# Mutations in an antibody Fv modelled against a PqqD family protein

The target was a PqqD family protein from Holdemanella, or possibly one domain of it.

Target sequence: MKLKDNFITHMSNGEQILVDVSGEFSGLIRNNESAARIVDCLKTETSVSKIVEQLSLEYEASNEELESAVKTVIDKLRSVGAIDE

Starting Fv, numbered sequentially along each chain: VH: QVQLQQSGAELVRPGTSVKISCKASGYTFTKRYMGWVKQRPGHGLEWIGDIYPGDGSINYNEKFKGKATLTADTSSSTAYMQLSSLTSEDSAVYFCATDYYDPGYWGQGTTLTVSS VL: DIQMTQSSSSFSVSLGDRTTITCKASEDIFRIVAWFQQKPGNAPRLLISGGKKLQTGVPSRFSGSGSGKDYTLSITSLQTEDVATYYCQQYFDSPFTFGGGTKLEIK

Modelled complex:
Amino acid sequence: MKLKDNFITHMSNGEQILVDVSGEFSGLIRNNESAARIVDCLKTETSVSKIVEQLSLEYEASNEELESAVKTVIDKLRSVGAIDE
Amino acid sequence: QVQLQQSGAELVRPGTSVKISCKASGYTFTKRYMGWVKQRPGHGLEWIGDIYPGDGSINYNEKFKGKATLTADTSSSTAYMQLSSLTSEDSAVYFCATDYYDPGYWGQGTTLTVSS
Amino acid sequence: DIQMTQSSSSFSVSLGDRTTITCKASEDIFRIVAWFQQKPGNAPRLLISGGKKLQTGVPSRFSGSGSGKDYTLSITSLQTEDVATYYCQQYFDSPFTFGGGTKLEIK
């Protein structure tokens, strides 16, 4: 899975802003630091297990906690059509 | 049906503080940003900032840092804006609004008059 | 901060006419712009989001267009209920700034 190319990110006031430049999604997604890290992993082809593995090197959370956070971010991105399966 | 119901008009003295409420219904309060907008006659609309009740994250327009304080109470689905050290420049109509423009909803407005 | 400029503060229009309202951003905002209608005593009403997405319940005589820094709101066949002040707002980058507004009046 991967973030679709028409969804671009930029940092604004300490948060990641995610926008759809195609105009199909006209809302706004803002991500805190940890959610932004997950989104950044999705800029290349990946999976939930690969993202959890990467985050386990960076965070002192259990794999169960990391998996839950990763799935929450992915579910939000899927809900706005941002994921290329 | 989404509704944003704001507290009533306020008449206050300079140098005091006021807290304006915005009660949300008809959607999941913790899953949308709640924004605040100031309108003075002849000055158009100014974005003050917003809060995400789901995690409590807050963004301020730098112009309103120290003037406005945003909070949210998830148990009552109510957002609040406190304005401190009030001056005549704070006399305005204040709106709460959801920040997602697919779709966006607005409260009815709260008129604040700061008069000595 | 990204500044939004509406060069006309007001103008008079005739019923049934086509009208355009313009908004210029100080930076590219990639069509991440909203248009609002406001009548005296009321909250702003969202008409258009994402530069061109018409909101539910907004008449099809309203449309939005533009790219880069230059954006327009068009009203075809103006009706009496369209007399209002119109605002653009960018929501690409914080702070999410508004244009100064354009008031439509009837001739």

All structures and outcomes were computed rather than measured, so every effect on binding is a prediction drawn from a modelled interface.

## The heavy and light CDR3 loops

The first mutant, H:Y100D, ranked higher than the starting design (H: and L: mark the antibody's heavy and light chains; unprefixed residues are the target's). In CDR-H3, H:Tyr100 had only grazed Leu28, whereas H:Asp100 formed a hydrogen bond with it, backbone to backbone. Since that bond did not involve the side chain, the smaller aspartate probably helped indirectly, by letting the loop settle against the target. This mutant became the baseline, the best design so far, on which further mutations were made and judged.

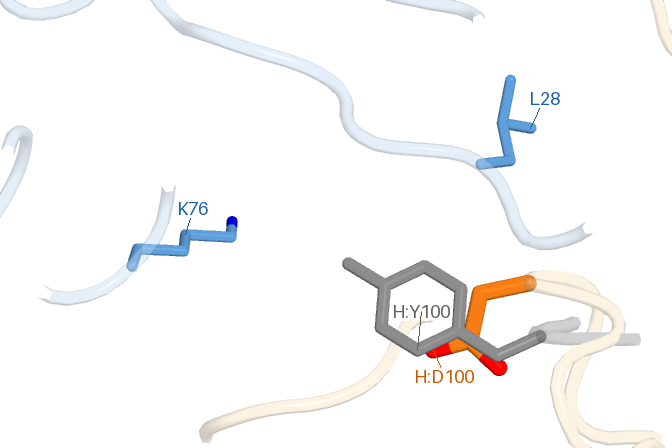
H:Y100D beside Leu28 and Lys76, with the old side chain in gray, the new one in orange and target residues in blue. In every panel, a dashed line is a polar contact in that particular model; the text counts only contacts that most of the models share.

With L:F92L in CDR-L3, the design ranked far lower than the baseline. L:Phe92 had packed against His10 and Val19 and hydrogen-bonded to His10 through its backbone; leucine retained only the His10 packing. L:Phe96 also lost Ile17, although H:Asp99 gained a backbone hydrogen bond to Arg30. Hydrophobicity alone was apparently no substitute for the reach of the phenyl ring.

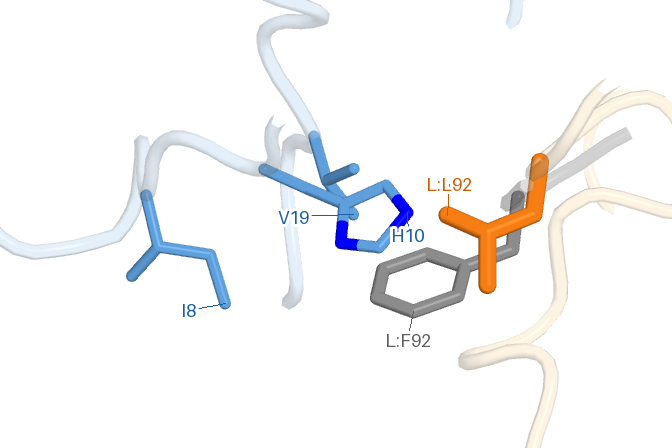
L:F92L with the target's Ile8, His10 and Val19.

The H:D100R mutant also ranked far lower. Arginine gave up the backbone bond to Leu28 and merely brushed Ser26. L:Tyr91 gained packing on Ser26, but the hydrogen bond from H:Tyr33 to Glu15 and the salt bridge from H:Asp99 to Arg30 disappeared. As with the original tyrosine, a bulky residue seemed to hinder the loop's approach, and the reversed charge may have disturbed the neighbouring salt bridge.

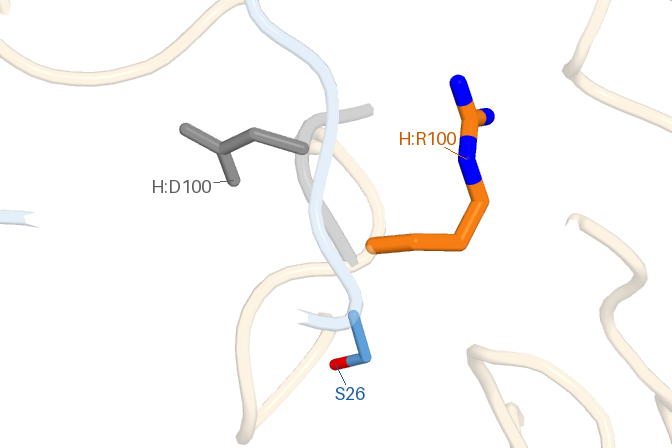
H:D100R near Ser26, with the old binder superimposed on the new pose.

A far lower rank followed L:F92H as well. Histidine preserved both the backbone bond and the packing with His10, but no longer packed on Val19. That loss suggested that a smaller, more polar ring could not cover the valine's nonpolar surface as phenylalanine had.

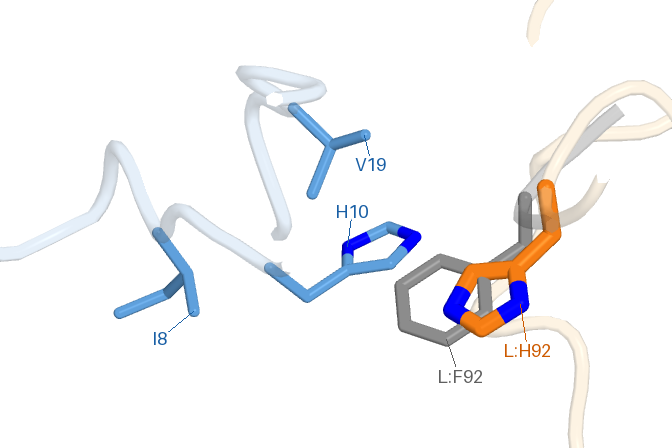
L:F92H alongside Ile8, His10 and Val19 of the target.

## CDR-H2 and the target strands

H:S57N left the rank essentially unchanged. H:Ser57 had made only slight contact with Glu15, while asparagine hydrogen-bonded to it, and H:Asp99 gained a backbone bond to Arg30. The added bonds brought no evident benefit, perhaps because neutral polar groups trade away comparable bonds to water. The baseline kept its serine.

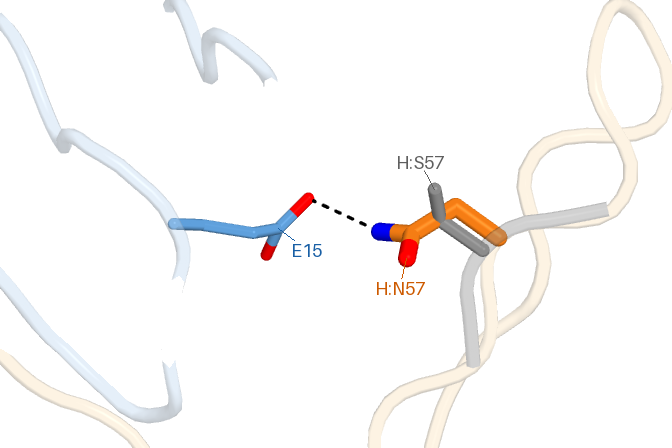
H:S57N next to the target's Glu15.

L:D93E, in CDR-L3, ranked lower. L:Asp93 had hydrogen-bonded to Ser12, on a target strand, whereas glutamate made only glancing contact with His10, Ser12 and Ile17. As the charge was the same, the extra methylene had probably carried the carboxylate out of bonding position.

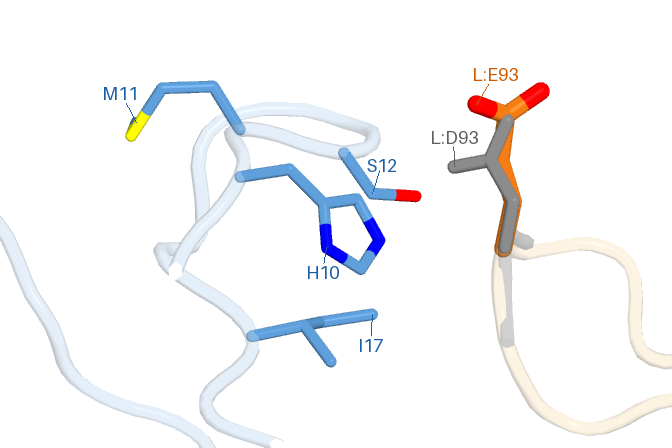
L:D93E among His10, Met11, Ser12 and Ile17.

## Around the Ser26 loop and His10

Changing CDR-H3 by H:Y101V lowered the rank. H:Tyr101 had touched Ser26 and Gly27 only lightly, and valine still grazed Gly27. The clearer losses lay elsewhere, in the backbone bond between H:Asp100 and Leu28 and the packing of L:Phe96 on Ile17. The tyrosine may therefore have supported the loop's shape more than its direct contacts implied.

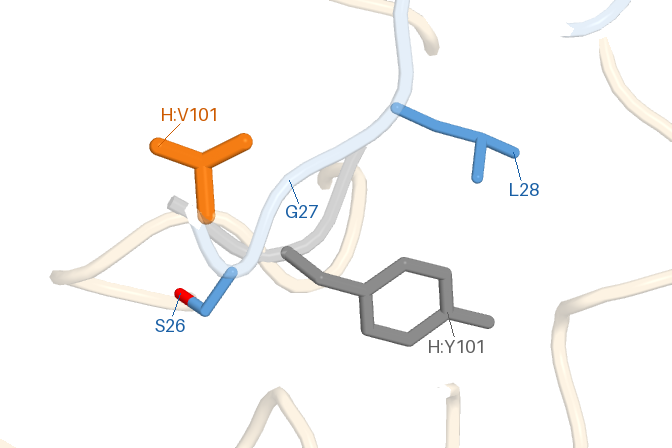
H:Y101V with Ser26, Gly27 and Leu28 of the target.

The L:F92Q mutant ranked lower than the baseline. Glutamine packed on His10 but lost the backbone bond to it and the packing on Val19. Its neighbours adjusted, with L:Phe30 packing on both residues and L:Asp93 hydrogen-bonding to His10. However, H:Asn59 lost its bonds to Asn13 and Glu15, and L:Ser94 its backbone bond to Ser12. The adjacent ring seemed to compensate only in part.

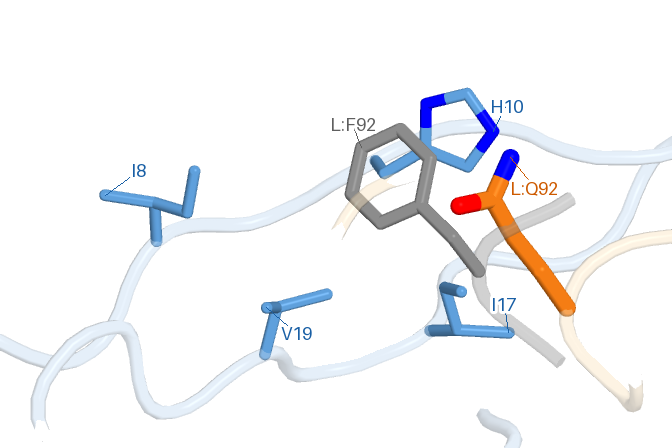
L:F92Q with the target residues Ile8, His10, Ile17 and Val19.

At a light-chain framework position, L:S49N ranked far lower. L:Ser49 had hydrogen-bonded to Ser26, and asparagine packed against that residue without bonding to it. An amide can both donate and accept hydrogen bonds, so the likely difficulty was fitting a larger group where the short hydroxyl had sat.

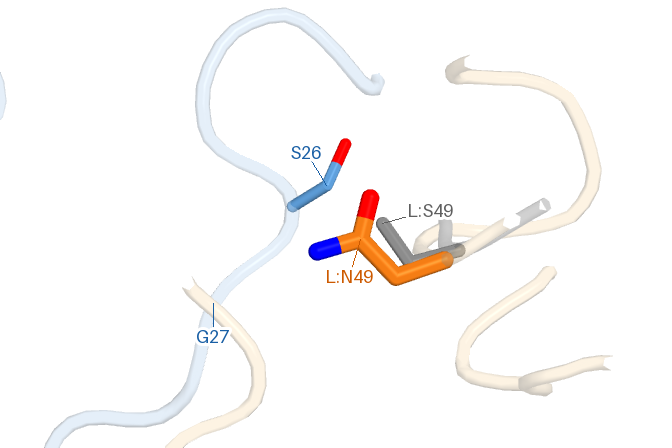
L:S49N beside the target's Ser26 and Gly27.

H:Y101R likewise ranked far lower. In place of the tyrosine's light contacts with Ser26 and Gly27, arginine packed on Phe25; H:Tyr33 also bonded to the Arg30 backbone, and L:Tyr91 packed on Gly27. These gains came at the expense of the H:Tyr33 bond to Glu15, the H:Asp99 salt bridge to Arg30 and the H:Asp100 bond to Leu28. Valine had lost the Leu28 bond too, strengthening the inference that tyrosine held CDR-H3 in position.

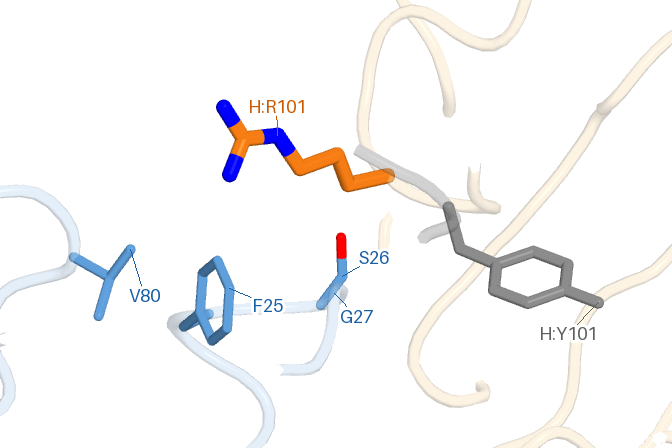
H:Y101R with Phe25, Ser26, Gly27 and Val80.

## The surface from Asn13 to Arg30

The mutation H:N59P, in CDR-H2, ranked higher. H:Asn59 had hydrogen-bonded to Asn13 and Glu15, and proline packed against both instead. New hydrogen bonds appeared around it, from H:Asp55 to Asn32, from H:Ser57 to Glu15 and from the H:Tyr60 backbone to Asn13. Proline restricts backbone rotation, and may have held this segment in a shape that suited its neighbours. The mutant, carrying H:Y100D and H:N59P, became the baseline.

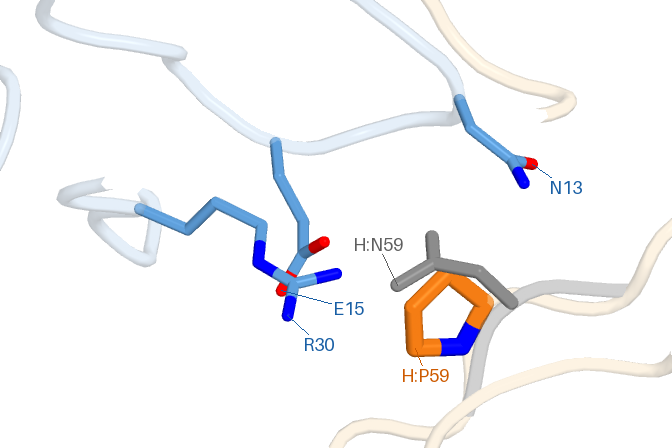
H:N59P with the target's Asn13, Glu15 and Arg30.

L:Y91D ranked far lower than this baseline. In CDR-L3, L:Tyr91 had hydrogen-bonded to the Ser26 backbone and packed on Leu28. The mutant could not be placed reliably on the target, so its contacts could not be interpreted. Plausibly, aspartate was too short for the tyrosine's bond and put a charge beside a hydrophobic side chain.

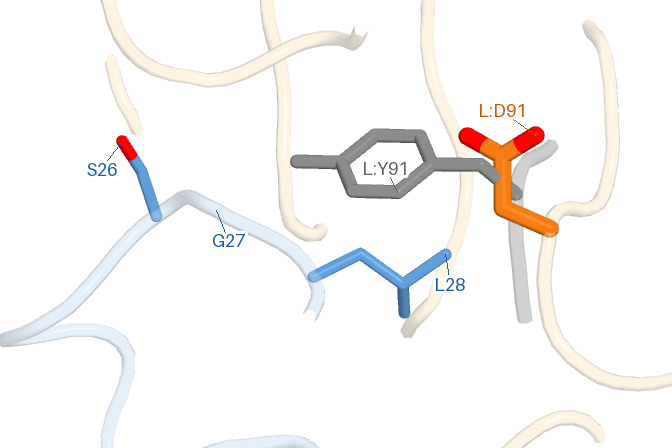
L:Y91D shown with Ser26, Gly27 and Leu28.

In CDR-H1, H:Y33P produced a far lower rank. H:Tyr33 had hydrogen-bonded to Glu15 and packed on both Glu15 and Arg30. Proline scarcely reached Arg30, and H:Asp99 lost its backbone bond to that residue. This site appeared to need a broad ring with a polar tip to span the two charged side chains, although backbone strain may also have contributed.

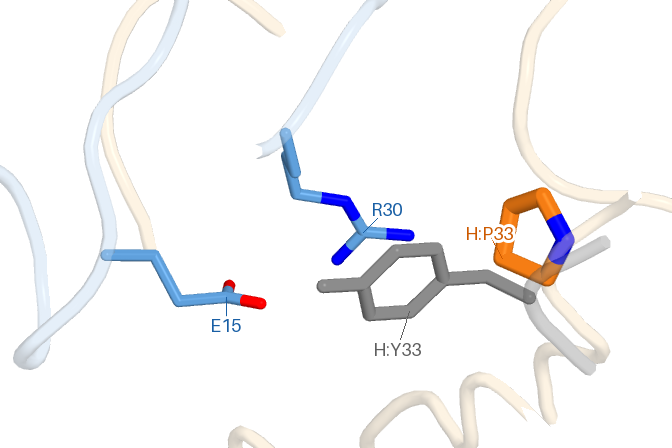
H:Y33P near Glu15 and Arg30 of the target.

The CDR-L3 mutant L:S94N ranked lower. Asparagine kept the serine's backbone bond to Ser12 and its packing on Asn13, but not its hydrogen bond to Asn13. H:Pro59 gained packing on Arg30, while H:Tyr33 lost its bond and packing with Glu15 and H:Asp55 its bond to Asn32. The larger side chain may have nudged the target away from these heavy-chain partners.

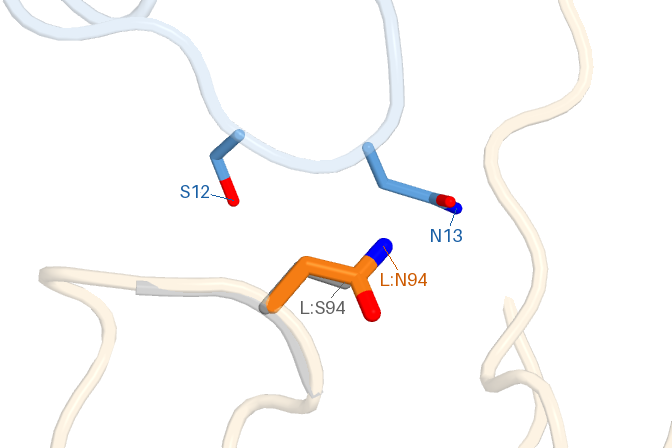
L:S94N beside the target's Ser12 and Asn13.

Further along that loop, L:F96L ranked far lower. L:Phe96 had packed against Ile17, Leu28 and Arg30, whereas leucine reached only Leu28. The antibody shifted on the target, losing the packing of H:Tyr33 on Glu15, the H:Ser57 bond to Glu15 and the packing of H:Pro59 on Asn13. The ring thus seemed to set the position of the whole Fv.

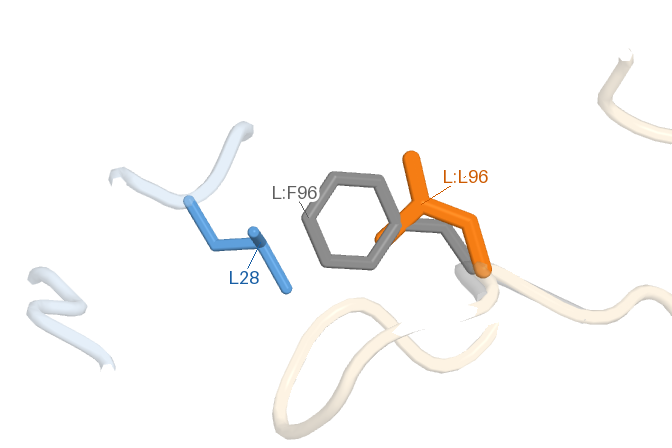
L:F96L near Leu28, with the old binder overlaid on the new pose.

## Glu15 and the light-chain contacts

H:S57R ranked higher than the baseline. Where H:Ser57 had hydrogen-bonded to Glu15, arginine formed a salt bridge with it and also packed on Asn32. Asparagine had made no appreciable difference here, albeit before H:N59P was present, so the gain probably came from complementary charge and longer reach. The mutation joined H:Y100D and H:N59P in the baseline.

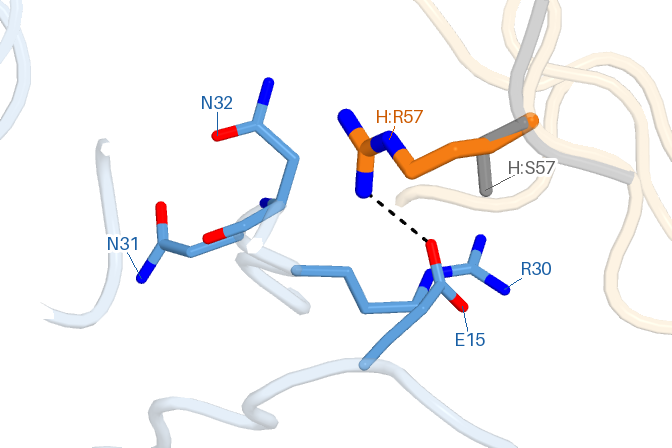
H:S57R with Glu15, Arg30, Asn31 and Asn32.

Against that baseline, L:F92N ranked lower. Asparagine maintained the backbone bond to His10 but packed on neither His10 nor Val19, and L:Phe30 lost its packing on Val21. Every replacement of L:Phe92 had given up its Val19 contact, which pointed to that packing as a likely common cause. The contacts did not explain why the amides fared less badly than leucine and histidine.

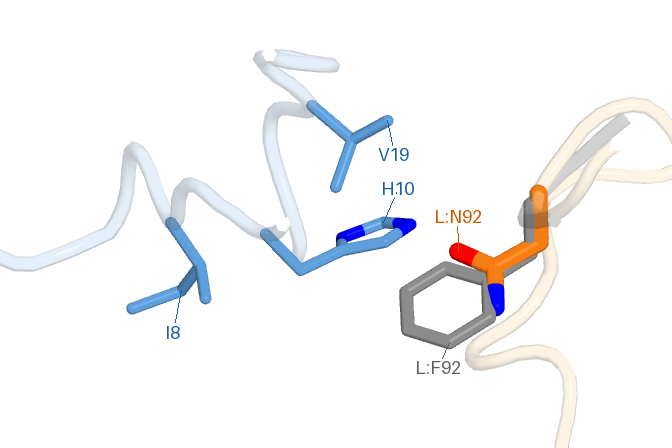
L:F92N with Ile8, His10 and Val19 of the target.

The L:S49D mutant ranked far lower. Aspartate hydrogen-bonded to Ser26 as serine had, yet H:Asp100 lost its backbone bond to Leu28, L:Phe96 its packing on Leu28, and L:Lys52 its packing on Gly23. Since neutral asparagine had also fared badly, size was a likelier shared cause than charge, and preserving the Ser26 bond was evidently not enough.

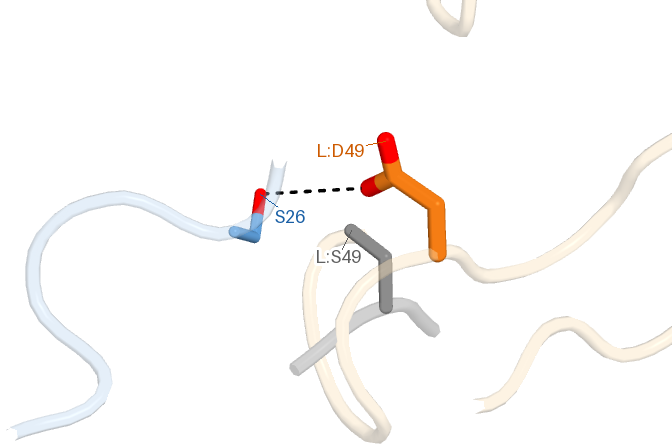
L:S49D next to the target's Ser26.

## The interface as a whole

The best design combined H:Y100D, H:N59P and H:S57R. It ranked far higher than the starting Fv, and its interface was predicted with confidence.

Final sequence: VH: QVQLQQSGAELVRPGTSVKISCKASGYTFTKRYMGWVKQRPGHGLEWIGDIYPGDGRIPYNEKFKGKATLTADTSSSTAYMQLSSLTSEDSAVYFCATDDYDPGYWGQGTTLTVSS VL: DIQMTQSSSSFSVSLGDRTTITCKASEDIFRIVAWFQQKPGNAPRLLISGGKKLQTGVPSRFSGSGSGKDYTLSITSLQTEDVATYYCQQYFDSPFTFGGGTKLEIK

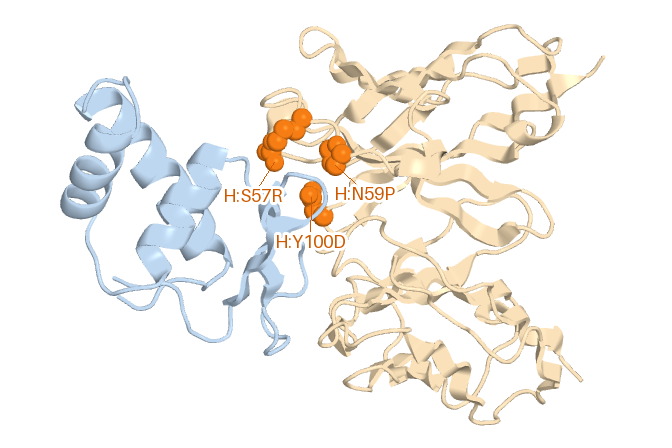
The final complex, with the target in pale blue, the binder in pale orange and side chains that differ from the start as orange spheres.

The predictions favoured aromatic side chains over the target's strands and adjoining loop: L:Phe92 on His10 and Val19, L:Phe96 on Ile17 and Leu28, L:Tyr91 on Ser26 and Leu28, and H:Tyr33 across Glu15 and Arg30. Tyrosine was also preferred at H:101, which packed on Leu28 in the final model.

Close polar contacts called for short side chains, with L:Ser49 at Ser26, L:Asp93 and L:Ser94 at Ser12 and Asn13, and H:Asp100 where the loop's backbone met Leu28. In CDR-H2, the models preferred a rigid proline at H:59 and a long, positive side chain at H:57, opposite Glu15. The H:Asp50 salt bridge to Arg30 and the CDR-L1 contacts with Val19 and Val21 were present in both the starting and final designs, but those positions were not mutated.

The predictions argued against shrinking the aromatic contact residues, enlarging L:49, L:93 or L:94, and placing arginine at H:100 or H:101. They favoured changes that added contacts while leaving the packing on Val19 and the backbone bond to Leu28 intact.